An antibody Fv against a DUF6883 domain-containing protein

The starting design is an antibody Fv that rests on helices, strands and loops of its target, a DUF6883 domain-containing protein from Bacillota. Every structure and binding outcome here comes from prediction, and none from measurement.

Target sequence: MENYLLNNKHPEGKSKAKFLKDVLGYKSGDGKILHDNLVKAVLNKKPVKVENTSYRIKNTYKIKLVGKNNKEITANVVCIFQKDSGKTKYRIITVYPDKR

Starting design: VH: QVQLVESGGGVVRPGRSLRLSCAASGFTFSVHEMNWVRQAPGKGLEWVAYIFQDGGVKYYRDSVKGRFTISRDDSKNTLYLQMNSLRTEDTAVYYCARAPLLIQLGPHLPITKHVWGLGTTVTVSS VL: DIVMTQSPLSLSVTPGEPASISCRSSQSLLDDYGDNNVDWYLQKPGHSPQLLIYLASKRFSGVPDRFSGSGSGTEYTLKISRVEAEDVGVYYCMQVDVYPLTFGQGTKLEIK

Here is the predicted structure of the unmutated complex.
């Protein structure tokens, strides 16, 4: 569940959670729908950056994320997925607004 | 529409090389992670190799590591398996397979396509 | 490497009767998302493998509802409620949690 993206109390994570709530409407407890919409947005896209170390792979995507309740509300975001070495699945590390 | 077609199999002696190709169509090849899987005659399935979207991350089963190289050419929508120093135990039908993207990104979305090729036969014998 | 152990390795079934195939993994395949990372495949004679069940219990598109999967952790089961002639072939479980990806030995299903 990606609820940690919406409930992060660290100053940087708190700012990211506020953005997701205020701009796109994702509230505390919306981790599943946020996850599903991020996955849909990166599906069939290439990451803009790939970082590979002995411990993990990080994929950075620049995508449009739709609002929770209104597909016409969108924001350009950076979304980072990480796969631990030897694992098959990625997890979402962070989502934040894409700077112009 | 979604299709994977392998080629390049044949009969070779031990120690020789073959290059297998897998031609992809009906989907955006460049954003998919890909695998090779093989099946020896009368035996079960065996995973061989994996390649990431950009070709920068590769995994191999131990028995082929150092001898086989997986690669891709996205401009040709083609996956490759270069097989060097072939051994009789490499005799198998070789399949290319598209890894299900949804398994790799998280659990909640249904898999709508899962694609294996038709296979190409490699026989290594003296 | 995760070892996947299937039983039985061969199964002969009267048409219309149920069939059950077990798969045990050498370590838990339950991930942090709560998913069990096991897929089930059928390889019909002369064909490439086809996906039946993914994430232990989810039926792939177009697969008849007589096929079902269950299990968690280290023990998984594929069930066919009523076997039909078209169900003959070799069934494989596959762990999809970690590389190297590994298959069970296969279970050959035949009609009596």
């Amino acid at each position: 569940m990606e609820n940690y993206l919406l409930n992060n109390k660290h100053p940087e994570g708190k700012s990211k959670a506020k953005f997701l709530k205020d701009v796109l409407g994702y509230k505390s407890g919306d981790g599943k729908i946020l996850h599903d919409n991020l996955v849909k947005a990166v599906l069939n896209k290439k990451p803009v950056k790939v970082e590979n170390t002995s411990y993990r792979i990080k994929n950075t995507y620049k995508i449009k994320l739709v609002g929770k309740n209104n597909k016409e509300i969108t924001a350009n975001v950076v979304c980072i997925f990480q796969k631990d070495s030897g694992k098959t699945k990625y997890r979402i590390i962070t989502v934040y607004p894409d700077k112009r | 529409q979604v299709q994977l077609v392998e080629s390049g199999g044949g009969v070779v002696r031990p120690g020789r090389s073959l290059r297998l190709s897998c031609a992809a169509s009906g989907f955006t090849f460049s954003v998919h992670e890909m695998n090779w899987v093989r099946q020896a005659p009368g035996k079960g399935l065996e995973w061989v190799a994996y390649i990431f979207q950009d070709g920068g991350v590769k995994y191999y089963r131990d028995s082929v590591k150092g001898r086989f190289t997986i690669s891709r050419d996205d401009s040709k929508n083609t996956l490759y398996l270069q097989m060097n120093s072939l051994r009789t135990e490499d005799t198998a039908v070789y399949y290319c397979a598209r890894a299900p993207l949804l398994i790799q990104l998280g659990p909640h979305l249904p898999i709508t396509k899962h694609v294996w090729g038709l296979g190409t036969t490699v026989t290594v014998s003296s | 490497d995760i070892v996947m152990t299937q039983s039985p390795l061969s199964l002969s079934v009267t048409p219309g009767e149920p069939a059950s195939i077990s798969c045990r993994s050498s370590q838990s395949l339950l991930d942090d998302y709560g998913d069990n990372n096991v897929d089930w495949y059928l390889q019909k004679p002369g064909h490439s493998p086809q996906l039946l069940i993914y994430l232990a219990s989810k039926r792939f598109s177009g697969v008849p509802d007589r096929f079902s999967g269950s299990g968690s952790g280290t023990e998984y089961t594929l069930k066919i409620s009523r076997v039909e002639a078209e169900d003959v072939g070799v069934y494989y479980c596959m762990q999809v949690d970690v590389y190297p990806l590994t298959f069970g030995q296969g279970t050959k299903l035949e009609i009596k």

HC and LC mark the binder's heavy and light chains, each numbered sequentially. HC Val31 lies against target Asn44, Lys45 and Lys46, HC Phe52 meets target Val50, and HC Glu33 forms a salt bridge with target Lys83. The long CDR-H3 loop reaches target His35, Val39 and Tyr90. The light chain covers the target loop from Gly86 to Lys89, where LC Asp31 and Asp35 both pair with target Lys89.

Grafting HC p.Val31Ser onto the starting design loosens its predicted grip on the target. In CDR-H1, valine rests against target Asn44, Lys45 and Lys46, whereas serine only grazes them. Lost packing is a plausible cost in this setting, and valine stays.

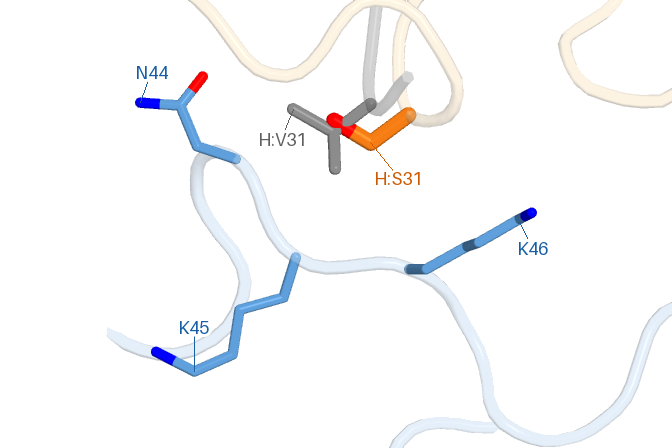
HC p.Val31Ser beside target Asn44, Lys45 and Lys46, with the old side chain gray, the new one orange and target residues blue. Here and below, any dashes link polar atoms that lie close in one sampled model; the description keeps to bonds found in a majority of the models.

Against the target, HC p.Leu101His makes for an essentially unchanged binder in the prediction. Neither side chain holds a stable target contact from this CDR-H3 position, which may explain the indifference. Leucine is retained.

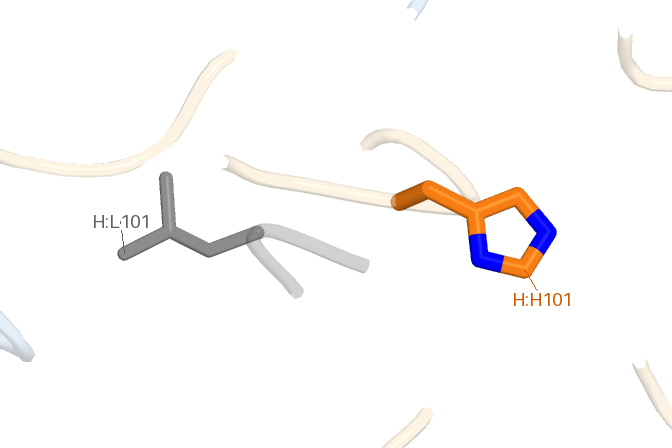
HC p.Leu101His, with the old binder laid onto the new pose and no target residue near enough to draw.

The computed effect of HC p.Phe52Asn on binding is favorable. In CDR-H2, the ring that leaned on target Val50 gives way to a small amide that just brushes Val50 and Ile57, while HC Asp54 takes up the Val50 contact. Less bulk may let the loop settle against the target's strands. This mutant becomes the best design so far.

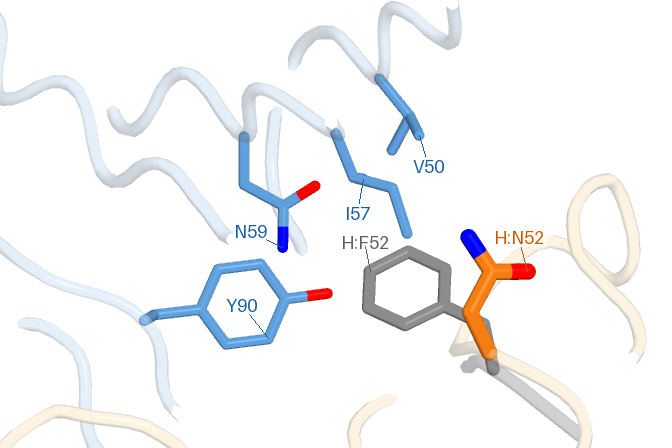
HC p.Phe52Asn with target Val50, Ile57, Asn59 and Tyr90.

Grafting HC p.Leu109Thr onto the best design so far leaves its predicted grip about the same. The CDR-H3 leucine packs against target Val39, while threonine only skims target His35 and Lys89. HC Pro110 now meets Val39, perhaps compensating. The mutation is not kept.

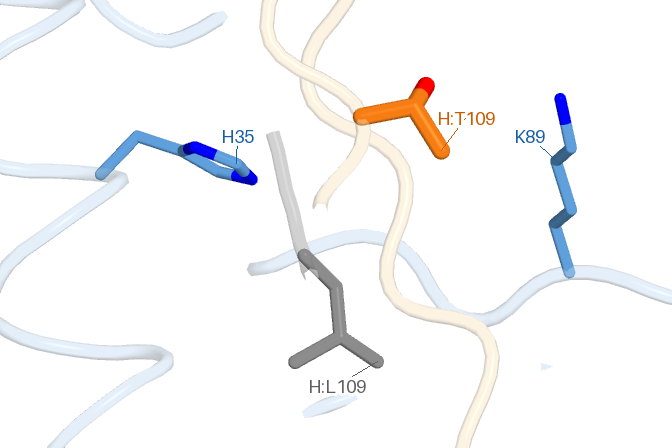
HC p.Leu109Thr near target His35 and Lys89, with the old binder laid onto the new pose.

LC p.Val98Tyr makes for a binder of similar predicted strength. Valine in CDR-L3 contacts target Lys87, and the larger tyrosine reaches target Gly86 as well. The added surface brings no clear advantage, so valine remains.

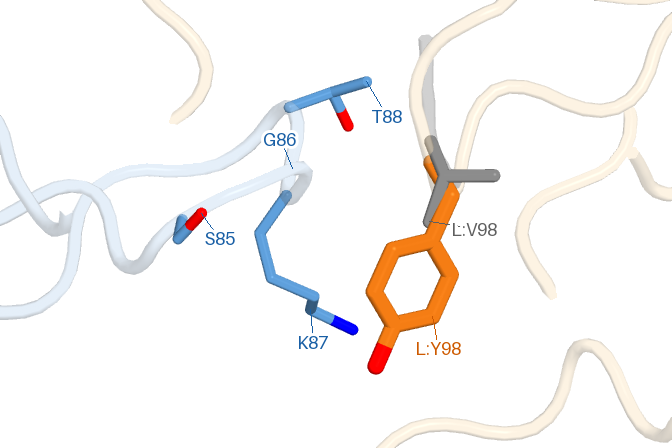
LC p.Val98Tyr along the target loop from Ser85 to Thr88.

The predicted effect of HC p.Val31Ser, now alongside HC Asn52, is favorable. Serine gives up valine's contact with target Lys46 but stays against Asn44 and Lys45. Elsewhere, HC Gln53 gains packing with target Pro47, and HC Tyr59 hydrogen-bonds to the backbone of target Gly86. The same mutation hurts alongside HC Phe52, which suggests that CDR-H1 and CDR-H2 settle onto the target together. Serine is carried forward.

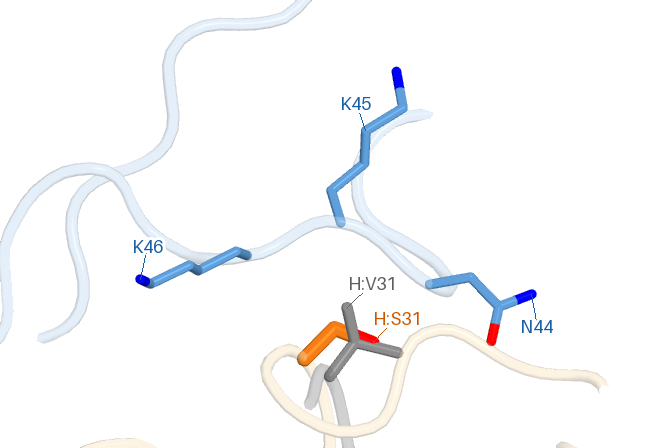
HC p.Val31Ser with target Asn44, Lys45 and Lys46.

Grafting HC p.Gln53Phe onto the best design so far leaves its modelled grip much as it is. Both CDR-H2 side chains touch target Pro47, but the ring trades glutamine's hydrogen bond to target Tyr90 for packing against target Asn59. The exchange appears even, and glutamine stays.

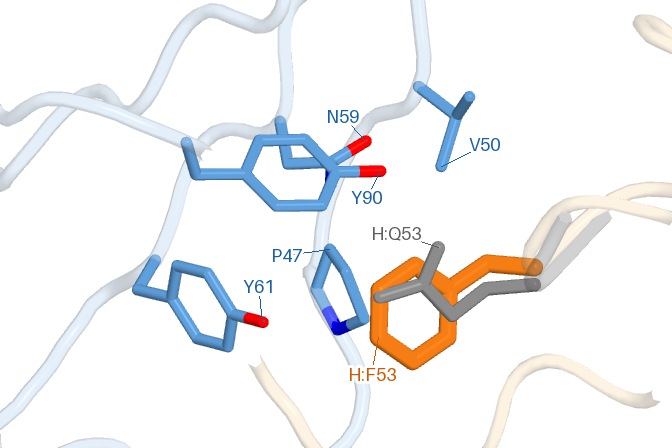
HC p.Gln53Phe among target Pro47, Val50, Asn59, Tyr61 and Tyr90.

Against the target, HC p.Asn52Trp is predicted to make for a far worse binder. Asparagine rests on target Ile57 alone, whereas tryptophan also covers target Val50 and Asn59 and hydrogen-bonds to Tyr90. However, HC Ser31 loses its packing with target Lys45, as does HC Gln53 with target Pro47. As with phenylalanine, a large ring here seems to keep neighboring residues from seating well, whatever contacts it makes itself. Asparagine is retained.

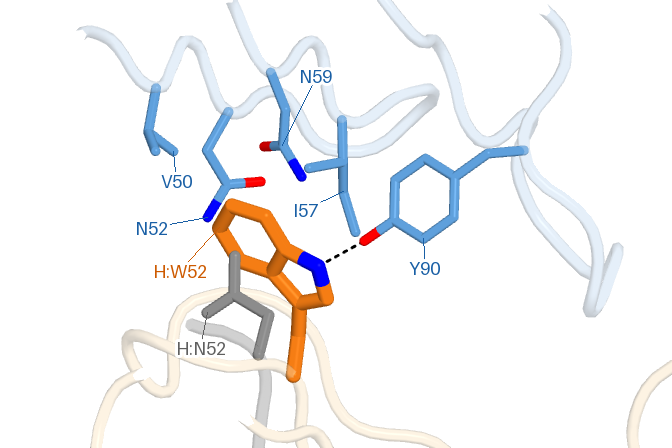
HC p.Asn52Trp with target Val50, Asn52, Ile57, Asn59 and Tyr90.

The computed effect of HC p.Leu105Phe on binding is neutral. This CDR-H3 leucine now lies against target Met1 and Glu2. Phenylalanine keeps the Glu2 contact and adds a backbone hydrogen bond with target His35, while HC His108 loses its bond to Glu2. Gains and losses may cancel, and the mutation is set aside.

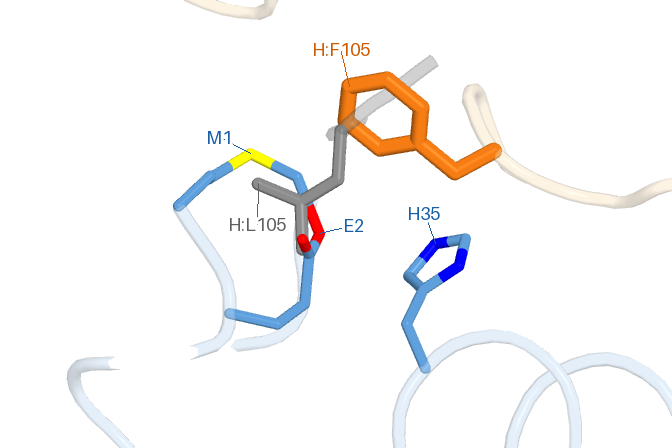
HC p.Leu105Phe near target Met1, Glu2 and His35, with the old binder laid onto the new pose.

Grafting HC p.Gln53Arg + HC p.Leu109Val + LC p.Asp97Leu onto the best design so far loosens its predicted grip. Arginine stays on target Pro47 but hydrogen-bonds to target Tyr61 in place of Tyr90. Valine gives up leucine's packing against target Asp36, Val39 and Lys40, and scarcely reaches Asp36. LC Leu97 preserves the backbone hydrogen bonds with target Thr88. Thinner helix contact or added positive charge near a lysine-rich surface could be responsible, but the causes cannot be separated. The mutant is dropped.

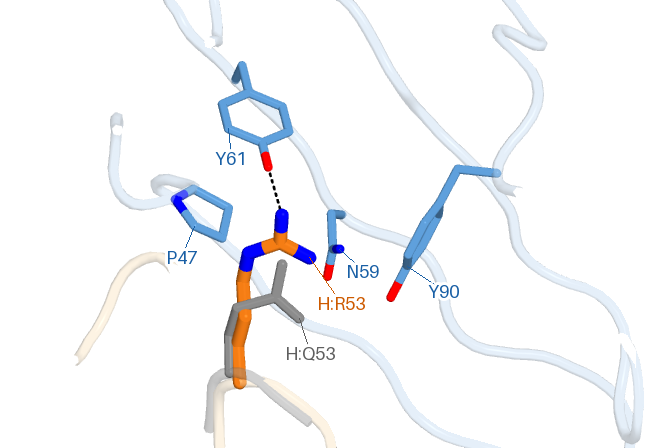
HC p.Gln53Arg with target Pro47, Asn59, Tyr61 and Tyr90.

HC p.Ser31Tyr + HC p.Val57Leu + HC p.Gly106Asn makes for a much worse binder in the prediction. Tyrosine adds target Lys46 to serine's contacts, and leucine keeps target Ile57 while exchanging target Asn52 for Lys83. Where glycine grazed target His35, asparagine bonds to the backbone of target Asp36 and touches Val39. Meanwhile, HC Tyr50 loses its hydrogen bond to target Lys83, and HC Gln53 leaves target Pro47. All three replacements are larger and may together disturb the fit. None is kept.

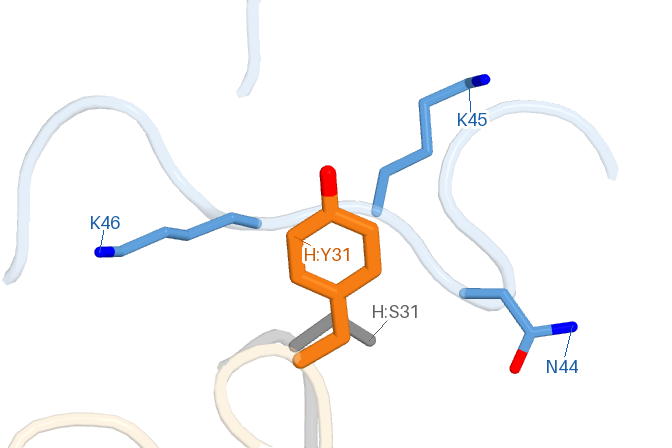
HC p.Ser31Tyr beside target Asn44, Lys45 and Lys46.

The predicted effect of HC p.Tyr50Thr on binding is neutral. Tyrosine in CDR-H2 hydrogen-bonds to target Lys83, whereas the short threonine makes no lasting contact. LC Tyr99 picks up a bond to that lysine, which may cover the loss. HC Tyr50 remains.

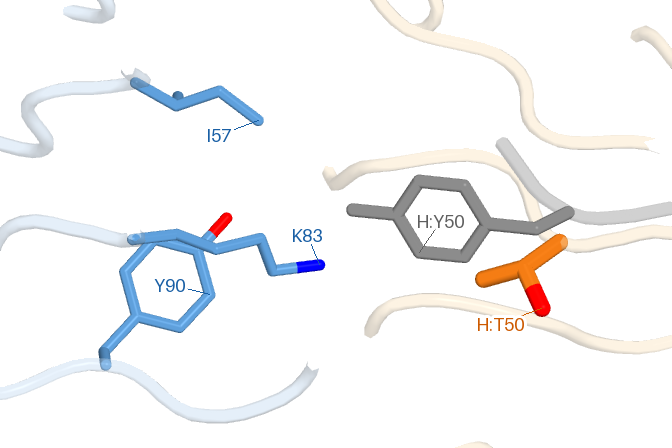
HC p.Tyr50Thr with target Ile57, Lys83 and Tyr90.

Grafting HC p.Leu105Val onto the best design so far leaves its expected grip about the same. Valine keeps leucine's contact with target Glu2 but loses Met1. Together with the phenylalanine result, this suggests that hydrophobic side chains of several sizes fit in this pose. Leucine stays.

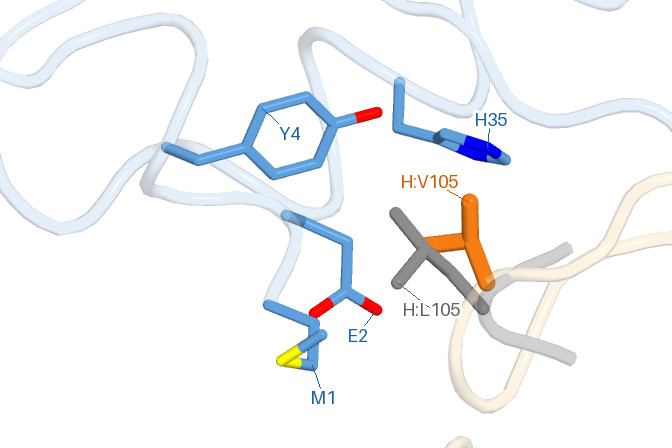
HC p.Leu105Val near target Met1, Glu2, Tyr4 and His35.

Against the target, HC p.Pro110Phe + HC p.His114Pro + LC p.Asp97Leu makes for a better predicted binder. In CDR-H3, phenylalanine lies on target Val39 and Leu43, where proline had no stable contact, and neither residue at HC position 114 holds onto the target. LC Leu97 loses aspartate's backbone hydrogen bonds with target Thr88 and only brushes that loop. Elsewhere, HC Ile103 meets target Ile92, HC Ser31 bonds to the backbone of target Leu43, and framework HC Asp74 pairs with target Lys46. Covering the hydrophobic helix face is a plausible benefit, though relocating a proline may also reshape CDR-H3. No mutation can be credited alone, and all three are carried forward.

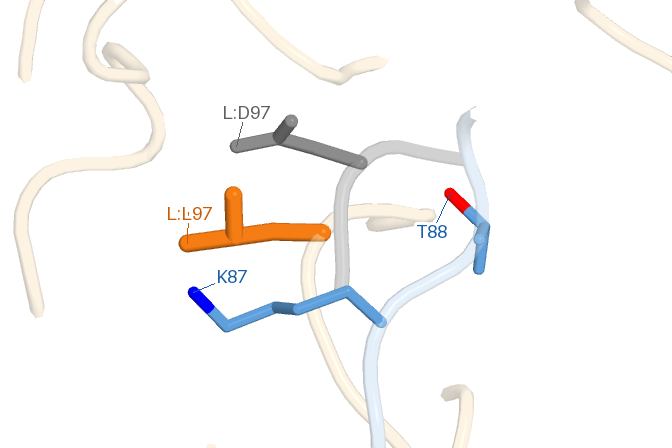
LC p.Asp97Leu beside target Lys87 and Thr88.

The computed effect of LC p.Tyr33Glu on binding is neutral. The CDR-L1 tyrosine lies against target Arg91 and hydrogen-bonds to it, while glutamate forms salt bridges with target Lys89 and Arg91. Charge pairing may merely repay the lost ring contact and the cost of shedding water. Tyrosine is retained.

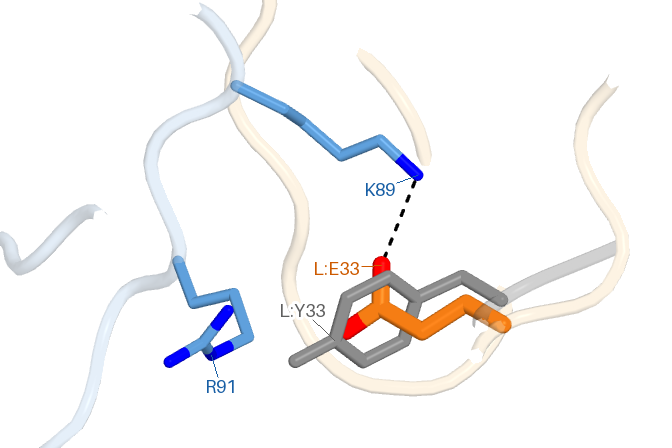
LC p.Tyr33Glu with target Lys89 and Arg91.

Grafting HC p.Leu102Phe onto the best design so far leaves its predicted grip essentially unchanged. Either CDR-H3 residue rests on target Lys89 and pairs backbone to backbone with target Tyr90, a bond that needs no particular side chain. Leucine remains.

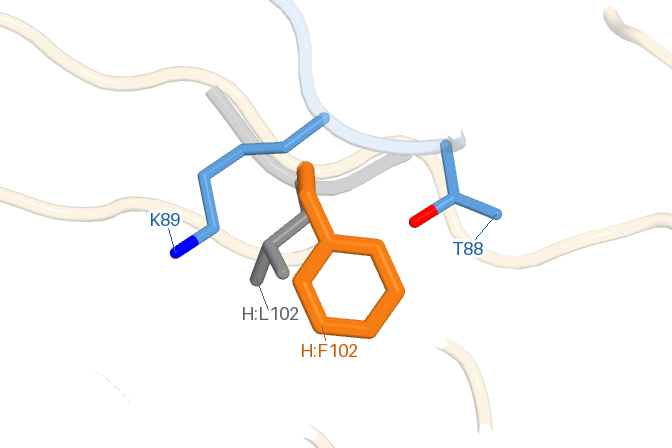
HC p.Leu102Phe beside target Thr88 and Lys89.

HC p.Phe110Val makes for a binder of about equal modelled strength. Phenylalanine covers target Val39 and Leu43, and valine covers target His35 and Val39. An aromatic ring thus seems unnecessary when a smaller nonpolar group can reach the helix. Phenylalanine stays.

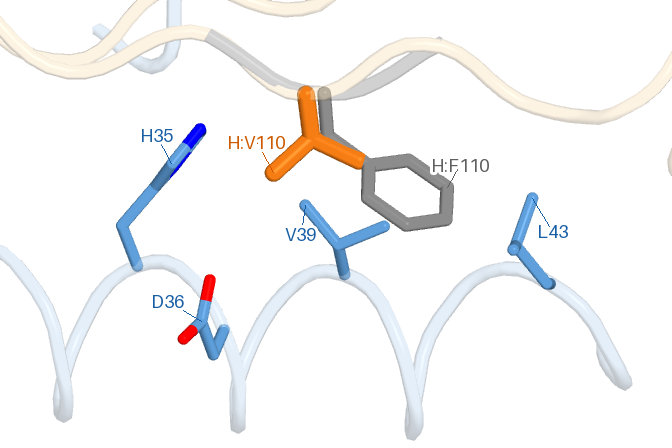
HC p.Phe110Val with target His35, Asp36, Val39 and Leu43.

The predicted effect of HC p.Ser31Thr + HC p.Asp54Ser + HC p.Pro107Trp on binding is detrimental. Threonine keeps serine's contacts with target Leu43 and Lys45 and adds Asn44. HC Ser54 touches target Val50 as aspartate did, while tryptophan only skims target Glu2, on which proline rested. HC Gln53 loses both its packing with target Pro47 and its bond to target Asn59, and HC Thr28 leaves target Asn44. These indirect losses may explain the decline, though which mutation causes them is unclear. The mutant is not kept.

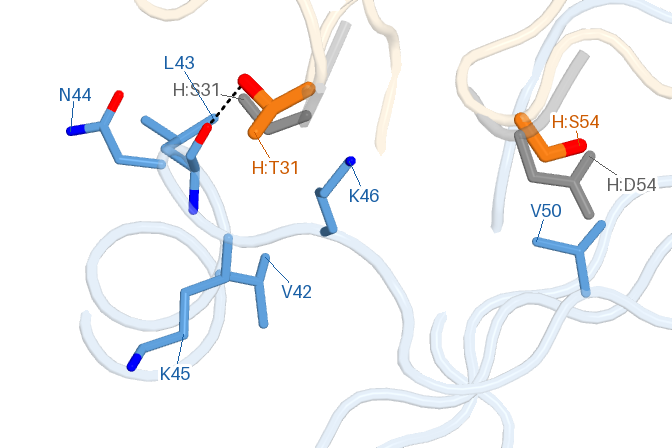
HC p.Ser31Thr + HC p.Asp54Ser with target Val42 through Lys46 and Val50.

The best design overall carries HC p.Val31Ser + HC p.Phe52Asn + HC p.Pro110Phe + HC p.His114Pro + LC p.Asp97Leu. It is predicted to bind far better than the starting design, and its interface is modelled with confidence.

Final design: VH: QVQLVESGGGVVRPGRSLRLSCAASGFTFSSHEMNWVRQAPGKGLEWVAYINQDGGVKYYRDSVKGRFTISRDDSKNTLYLQMNSLRTEDTAVYYCARAPLLIQLGPHLFITKPVWGLGTTVTVSS VL: DIVMTQSPLSLSVTPGEPASISCRSSQSLLDDYGDNNVDWYLQKPGHSPQLLIYLASKRFSGVPDRFSGSGSGTEYTLKISRVEAEDVGVYYCMQVLVYPLTFGQGTKLEIK

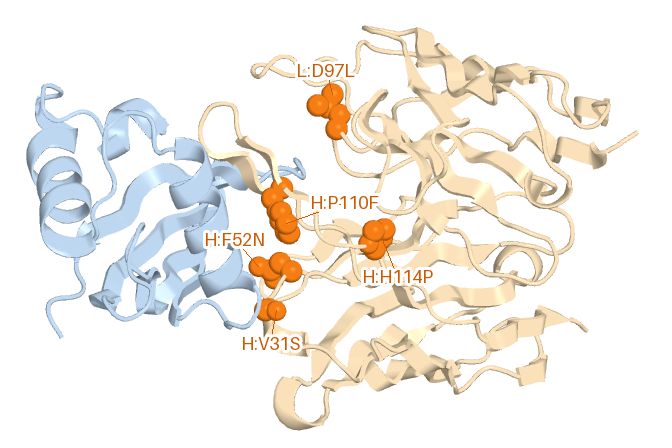
The final complex, with the target pale blue, the binder pale orange and side chains that differ from the start as orange spheres.

Against this target, the predictions favor a CDR-H3 that combines backbone pairing with hydrophobic cover. HC Leu102 and Gln104 bond to the target strand at Tyr90 and Ile92. HC Ile103 lies on target Val39, Phe81 and Ile92, and HC Leu105 sits among target residues that include Leu5, Leu34 and His35. At HC position 110, phenylalanine and valine serve about equally against target Val39.

Around this core, the favored design meets the target's lysines with acidic side chains: HC Glu33 for Lys83, HC Asp74 for Lys46, and LC Asp31 and Asp35 for Lys89. No mutant tests these positions, and a further acid at LC position 33 brings no predicted gain.

The clearest preference is for the small, polar asparagine at HC position 52 and, with it in place, serine at HC position 31. The predictions argue against large rings at HC position 52 and against enlarging several interface side chains at once. They also counsel caution over any change that pulls HC Gln53 away from target Pro47, even when the new side chain gains contacts of its own.